# Editing a helical minibinder against a DUF4890 protein

The surface this binder covers is mostly helical, with methionines and other small or nonpolar residues lying among arginines, lysines and acidic side chains. It belongs to a DUF4890 domain-containing protein from Cyclobacteriaceae. All structures and binding outcomes here are predicted, and none is measured.

Target sequence: MKKLLLIAMLFSIGFAAMAQKGGQRGSATPEERAERVTNKMAEELSLSEDQKKKVYQINLDHAKKRQAEMEARRAAMEADMKAQNQEIEALLSEEQKAKWAEMKAEGKMRMEEEGRGRRGGPRRGHRSGGSTN

Starting binder, 66 residues in three helices: SANELSLDFLQEAFDMLDDLEYNAESPDAEEAFETFKRILENGLETQLINEDMYEFFIDRVDPLAQ

A model of the two together, with the target as the first chain:
Amino acid sequence: MKKLLLIAMLFSIGFAAMAQKGGQRGSATPEERAERVTNKMAEELSLSEDQKKKVYQINLDHAKKRQAEMEARRAAMEADMKAQNQEIEALLSEEQKAKWAEMKAEGKMRMEEEGRGRRGGPRRGHRSGGSTN
Amino acid sequence: SANELSLDFLQEAFDMLDDLEYNAESPDAEEAFETFKRILENGLETQLINEDMYEFFIDRVDPLAQ
């Protein structure tokens, strides 16, 4: 049951290795996602060429819809966060605003360390060349 | 600025969610899910995101973990 839901989500999203845009991560295009899922289905289900073409189109349509939904959701969250932050900052002294920014900077650093710095991949050159983020 | 940090966090969180959904059948998916969950919890604690945003991400990844 739960595996069937996971498979359905894979069809909507597709799966990509590390889509080459953005280097290590980033989204594959809807076309790449649809192609990958469709090829796996074709192998596992022994799809005919006609079935494969139709399944590809269905997967592509869903991948495009997912991409549009995620883009809209991100934009809405950005607007919401901007509004909330502005309302909060209007209540803070300059000293309090600086402290609040430090809290967020610490969280951002932990995000970078948790998701990237401990991944065990080769790391070099990023030490001092980085921005002052 | 504090707002730019939150926006950067959101961009990264959406990128991570996309990767998690893409790699949900990977043997490493469970570890990646737990890492993402810790990142979200830290973001909420440090006010990079609010609770609605936290819940949105959690609701999207919970089915992947099950």

The binder's first helix lies across target residues from Met70 to Met81 and from Lys104 to Met111. Its second helix follows target Gly107 to Glu114, and its third rests on target Met70 and Met77. Every edit is to the binder, and each variant is compared with the incumbent, the best design so far.

## Thr46→Arg

Thr46→Arg is predicted to weaken binding greatly. The helix 2 threonine sits against target Gly107, whereas arginine only grazes that residue, Arg110 and Glu114. The binder shifts and loses helix 1 packing, suggesting that a long, positive side chain fits poorly here.

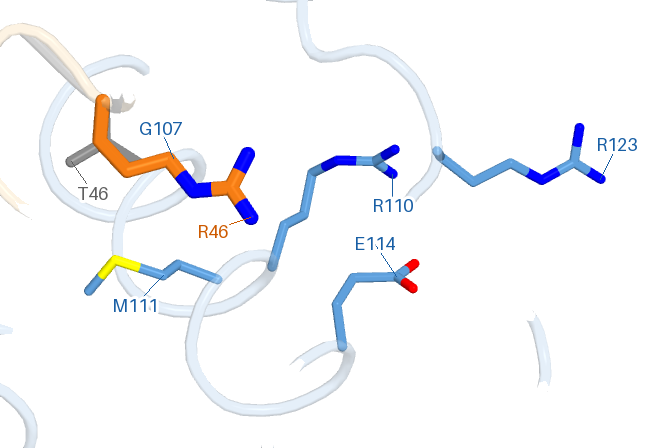
Thr46→Arg near target Gly107, Arg110 and Glu114, with the old binder overlaid on the new pose, the old side chain gray, the new one orange and target residues blue. Here and below, any dashes link polar atoms that lie close in one sampled model; the text goes by what most predictions agree on, which may be fewer bonds.

## Leu5→Arg and Leu48→Phe

With Leu5→Arg and Leu48→Phe, computed binding goes down. In helix 1, Leu5 touches target Lys104, Ala105 and Lys108, but arginine keeps only Ala105, perhaps repelled by the lysines. At loop position 48, phenylalanine trades target Gly107 for Lys108 as the binder moves. Either edit could be responsible.

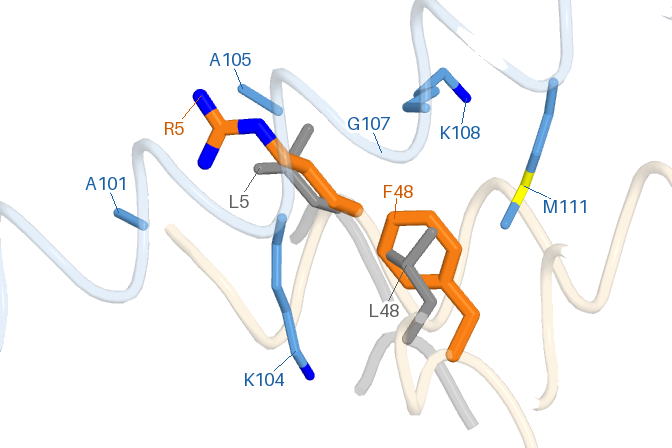
Leu5→Arg and Leu48→Phe beside target Lys104, Ala105, Gly107 and Lys108.

## Leu10→Lys, Met16→Thr and Thr46→Asn

Leu10→Lys, Met16→Thr and Thr46→Asn together make the modelled interaction weaker. Lys10 keeps target Met77 but loses Glu78, while Thr16 and Asn46 give up target Met111 and Gly107, respectively. The binder docks differently, so no single loss can be blamed.

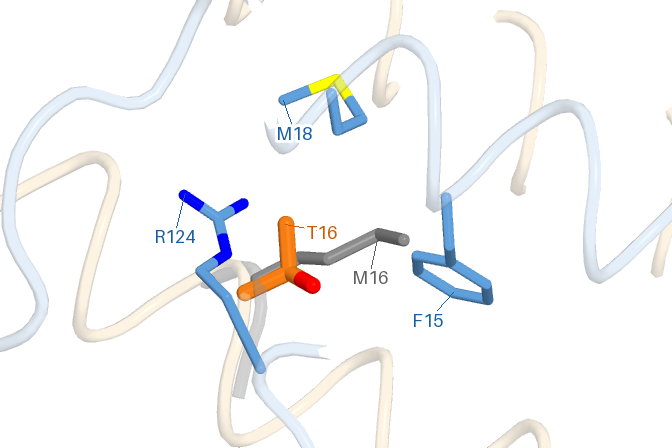
Met16→Thr with target Phe15, Met18 and Arg124, the old binder overlaid on the new pose.

## Glu21→Gln and Glu25→Lys

Predicted binding is weaker after Glu21→Gln and Glu25→Lys. Glu21 in helix 1 forms a salt bridge with target Arg66, while neither new residue holds a lasting contact. Binder Asp18 also loses Arg66 as the pose moves. Removing negative charge beside a basic patch is a plausible cause.

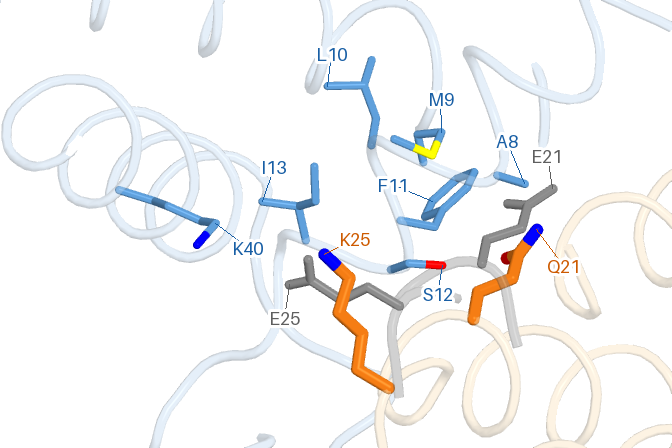
Glu21→Gln and Glu25→Lys with target Leu10, Ile13 and Lys40.

## Leu48→Glu

Leu48→Glu is predicted to destabilize the complex severely. Leucine lies against target Lys104 and Gly107, but glutamate keeps only the lysine, without forming a salt bridge, and the binder shifts. This site appears to reward close nonpolar packing over complementary charge.

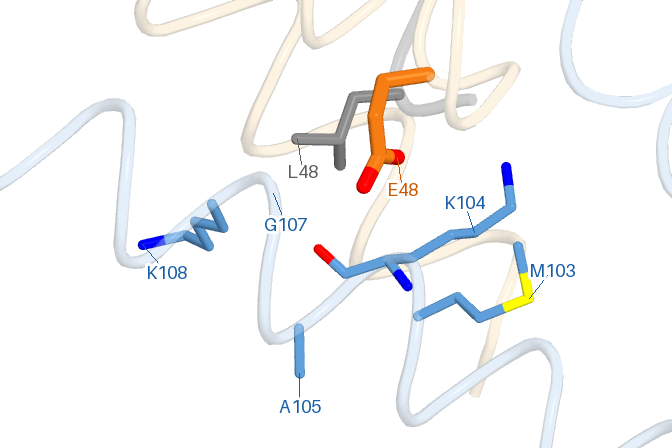
Leu48→Glu beside target Lys104, Gly107 and Lys108.

## Leu17→Ile and Leu48→Phe

Combining Leu17→Ile with Leu48→Phe lowers computed binding. Ile17 retains the helix 1 contact with target Met70, while Phe48 leaves target Gly107 for Lys108 and Met111. As in the earlier Phe48 variant, binder Ala2, Ser6 and Phe9 lose contacts. The ring may displace helix 1, although it is not tested alone.

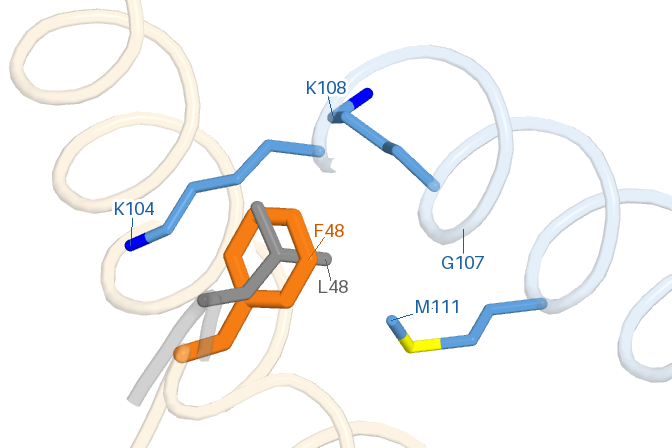
Leu48→Phe among target Lys104, Gly107, Lys108 and Met111.

## Phe9→Leu, Phe14→Trp and Leu17→Asp

The modelled interaction gets much weaker with Phe9→Leu, Phe14→Trp and Leu17→Asp, all in helix 1. Leu9 keeps target Met111 but loses Lys108, and Asp17 leaves target Met70. Trp14 retains phenylalanine's target partners: Met70, Arg73, Arg74 and Met77. Lost nonpolar packing may explain the drop, but tryptophan's bulk could also contribute.

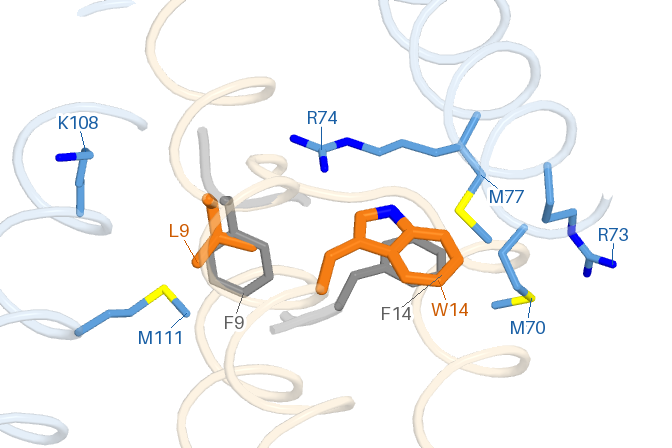
Phe14→Trp and Phe9→Leu with target Met70, Met77, Lys108 and Met111.

## Gln11→Ala, Arg38→Met and Gln66→Lys

Gln11→Ala, Arg38→Met and Gln66→Lys are predicted to weaken binding. Alanine removes a helix 1 hydrogen bond to target Arg74. In helix 2, methionine replaces a salt bridge to target Glu114 with packing against Arg118. The binder's last residue stays clear of the target in both forms, so the lost polar bonds are the likelier causes.

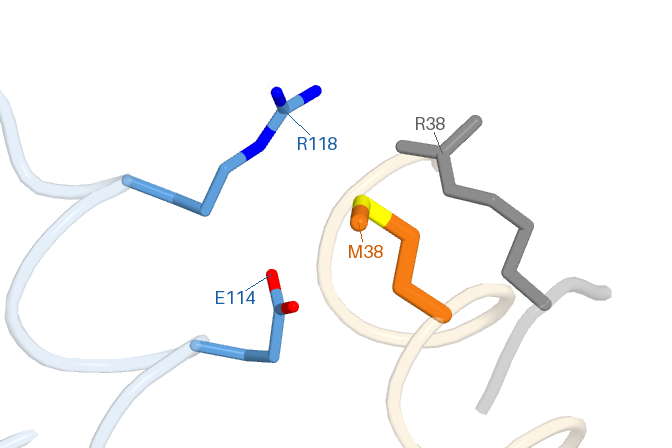
Arg38→Met near target Glu114 and Arg118.

## Tyr22→Leu, Asn23→Asp and Asn42→Asp

Tyr22→Leu, Asn23→Asp and Asn42→Asp are predicted to strengthen binding, and this variant becomes the incumbent. Leu22 keeps target Arg33 and exchanges Ile13 and Ala28 for Arg36. Asp23 forms a salt bridge with that same Arg36, where asparagine only brushed target Ala16. In helix 2, Asp42 adds a salt bridge to its packing on target Arg110, despite the like charge of nearby Glu114. Pairing acids with arginines probably helps, though the edits share the credit.

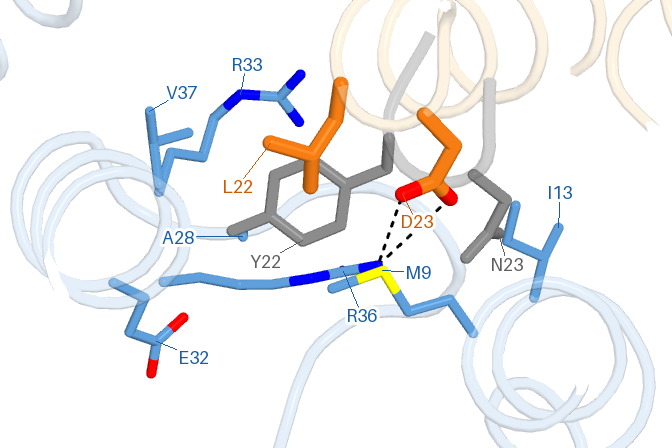
Tyr22→Leu and Asn23→Asp with target Ile13, Ala28, Arg33 and Arg36.

## Phe14→Leu, Gln47→Leu and Leu48→Arg

Computed binding falls sharply with Phe14→Leu, Gln47→Leu and Leu48→Arg. No reliable binding arrangement emerges, so the new contacts are unknown. The edits remove an aromatic ring from target Met70 and Met77, a hydrogen bond to target Trp100, and a leucine from between target Lys104 and Lys108, where arginine might be repelled.

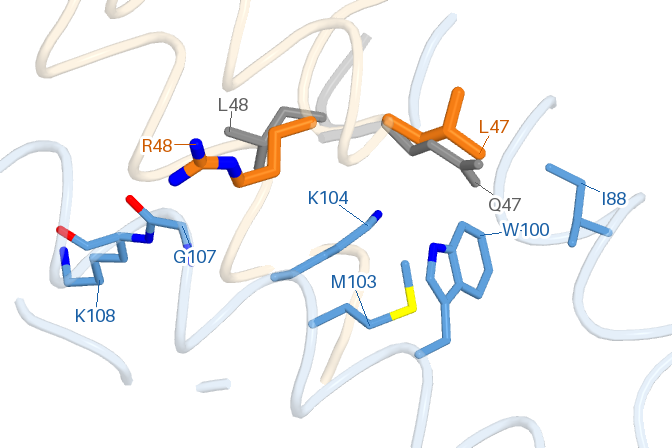
Leu48→Arg and Gln47→Leu near target Trp100, Lys104, Gly107 and Lys108.

## Phe14→Tyr and Ser26→Gly

With Phe14→Tyr and Ser26→Gly, predicted binding is far weaker. Tyrosine gains a hydrogen bond to the backbone of target Arg74 but loses Arg73, and the binder shifts. Loop position 26 has no lasting target contact either way, although glycine could loosen the loop.

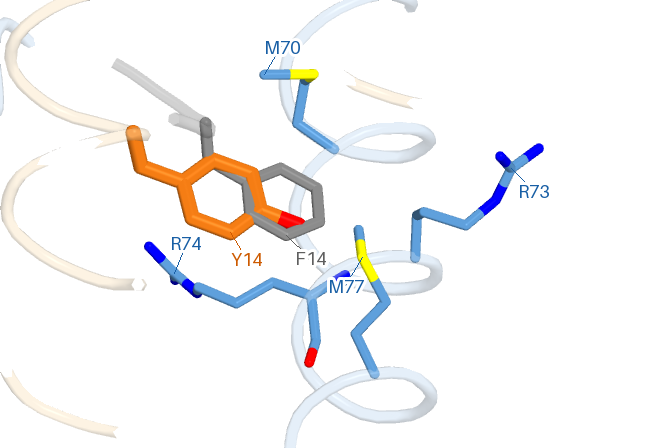
Phe14→Tyr among target Met70, Arg73, Arg74 and Met77.

## Phe56→Trp

Phe56→Trp is predicted to stabilize the complex, and it is carried forward. Both rings reach from helix 3 to target Met70, Arg73 and Met77, so no new partner explains the gain. The broader indole probably covers the methionines and the arginine side chain more fully.

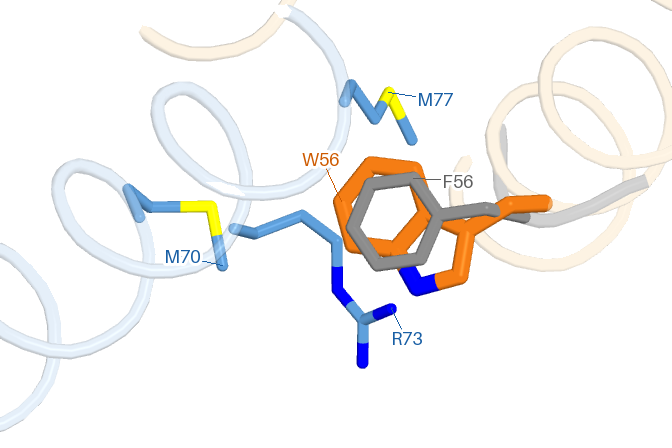
Phe56→Trp against target Met70, Arg73 and Met77.

## Asp18→Ala, Leu22→Tyr and Thr46→Ser

After Asp18→Ala, Leu22→Tyr and Thr46→Ser, the modelled interaction is much weaker. Ala18 loses the salt bridge to target Arg66, as does binder Glu21 in the shifted pose. Tyr22 keeps target Arg36 but leaves Arg33. Ser46 exchanges packing on target Met103 and Gly107 for a hydrogen bond to Arg110. Any of these losses may matter.

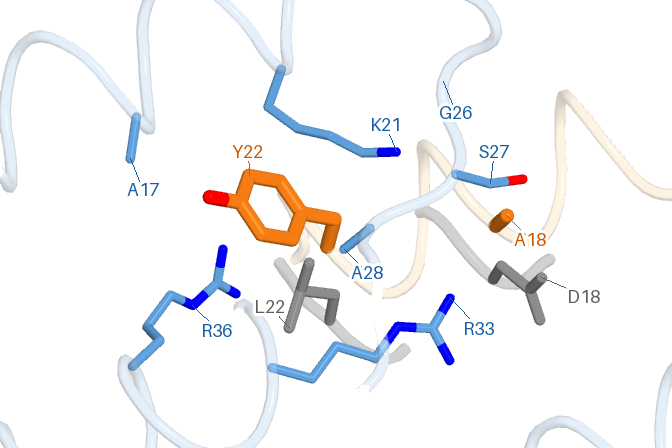
Leu22→Tyr and Asp18→Ala near target Arg33 and Arg36.

## Glu12→Arg and Trp56→Tyr

Glu12→Arg and Trp56→Tyr bring a large drop in computed binding. Arg12 in helix 1 still touches target Met111 but forfeits a salt bridge to Arg25. Tyr56 no longer reaches target Met70, and binder Phe14 loses it too. Both the charge reversal and the thinner aromatic packing are plausible causes.

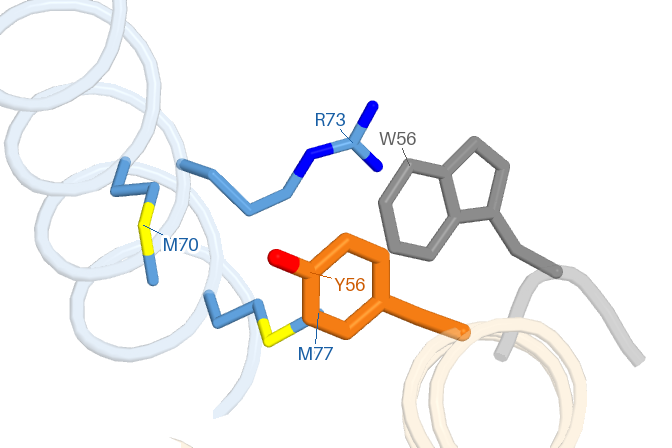
Trp56→Tyr beside target Met70, Arg73 and Met77.

## Phe14→Tyr

On its own, Phe14→Tyr is predicted to weaken binding. The ring keeps the same target neighbors, so its contacts do not explain the result, although binder Glu25 loses a salt bridge to target Lys40. A hydroxyl may be awkward to accommodate in this closely packed site.

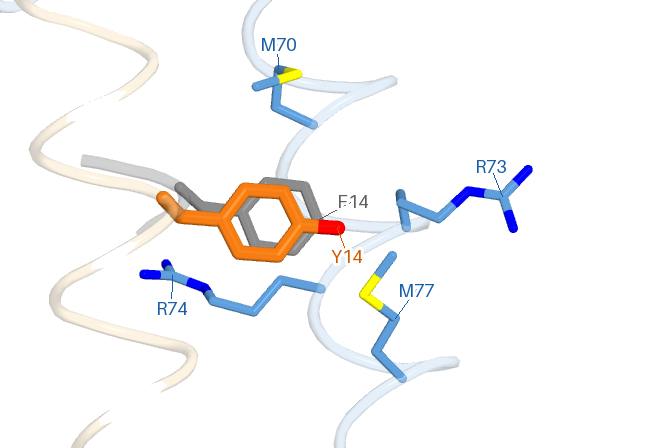
Phe14→Tyr with target Met70, Arg73, Arg74 and Met77.

## Thr46→Asp

Thr46→Asp makes predicted binding far weaker. Aspartate keeps target Gly107 and gains a salt bridge to Arg110, but loses Met103. Since arginine also fares badly here, a full charge of either sign seems ill suited to this spot.

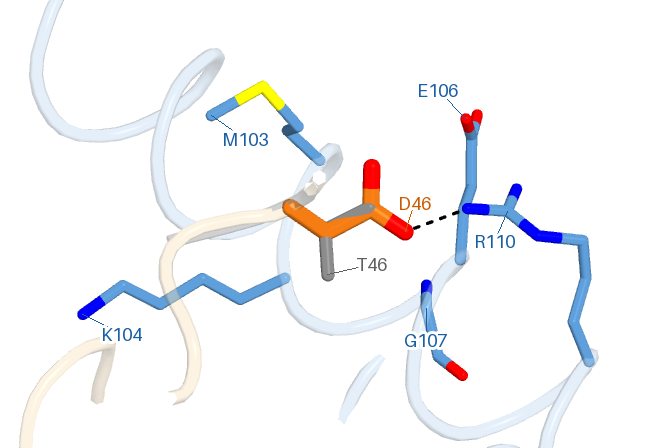
Thr46→Asp near target Met103, Gly107 and Arg110, the old binder overlaid on the new pose.

## Leu5→Phe, Phe14→Asn and Asp19→Glu

Leu5→Phe, Phe14→Asn and Asp19→Glu are predicted to destabilize the complex greatly. Phe5 keeps leucine's partners, and Glu19 leaves target Arg25 and Gly26 for a salt bridge with Arg118. Asn14 holds only target Arg74, and binder Trp56 loses target Met70. Removing the ring at position 14 is the likeliest cause, though it is not isolated.

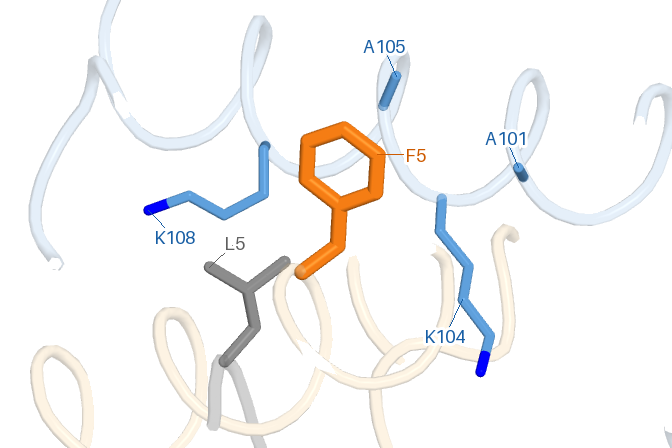
Leu5→Phe beside target Lys104, Ala105 and Lys108.

## Asn3→Leu and Thr46→His

With Asn3→Leu and Thr46→His, computed binding goes up, and both edits pass into the incumbent. Early in helix 1, leucine trades a hydrogen bond to target Asn85 for packing against it, keeps Lys82 and adds Met81. His46 retains target Met103 and Gly107 and adds Glu106. Its flat, mostly neutral ring may lie well over the glycine, but the gain could come from either edit.

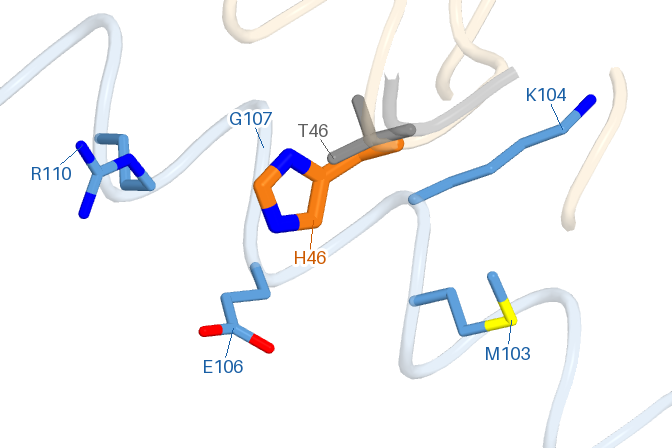
Thr46→His against target Met103, Glu106 and Gly107.

## Glu12→Asp, Asp18→Tyr and Phe57→Met

The modelled interaction weakens drastically with Glu12→Asp, Asp18→Tyr and Phe57→Met. The edits shorten a side chain touching target Met111, remove an acid paired with target Arg66, and take a helix 3 ring off target Met77. The complex cannot be modelled with confidence, leaving the cause unresolved.

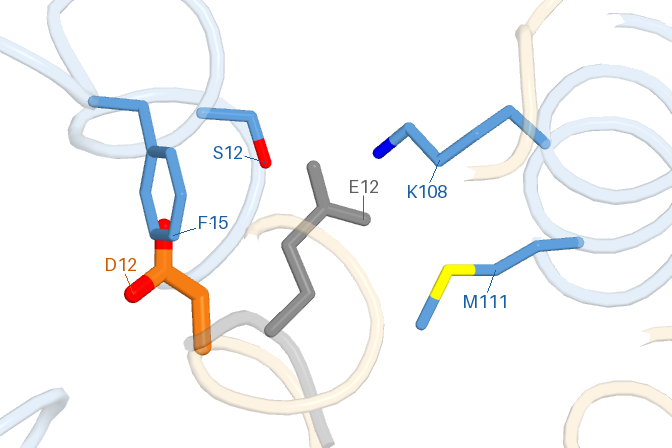
Glu12→Asp with target Lys108 and Met111, the variant overlaid on the earlier design's pose.

## The final design and what this target favors

The best design carries Asn3→Leu, Tyr22→Leu, Asn23→Asp, Asn42→Asp, Thr46→His and Phe56→Trp. Its predicted binding is far stronger than that of the start, and its interface is modelled with confidence.

Final sequence: SALELSLDFLQEAFDMLDDLELDAESPDAEEAFETFKRILEDGLEHQLINEDMYEWFIDRVDPLAQ

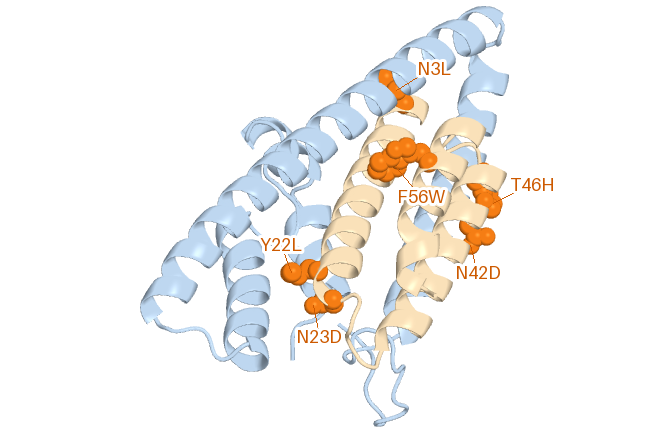
The whole final complex, with the target pale blue, the binder pale orange and side chains that differ from the start shown as orange spheres.

The predictions favor an aromatic core over target Met70, Arg73 and Met77, with phenylalanine at binder position 14 and tryptophan at 56. They also favor close packing along target Met103 to Met111, supplied by binder Leu5, Phe9, Leu48 and His46, with binder Leu3 against target Met81. Around this packing, they favor acids at binder positions 18 and 21 for target Arg66, at 23 for Arg36 and at 42 for Arg110, with binder Arg38 facing target Glu114. Most of these preferences rest on combined edits.

The clearest changes to avoid, each tested alone, are arginine or aspartate at binder position 46, glutamate at 48 and tyrosine at 14. In these models, charge appears useful when it adds to existing packing and costly when it replaces it.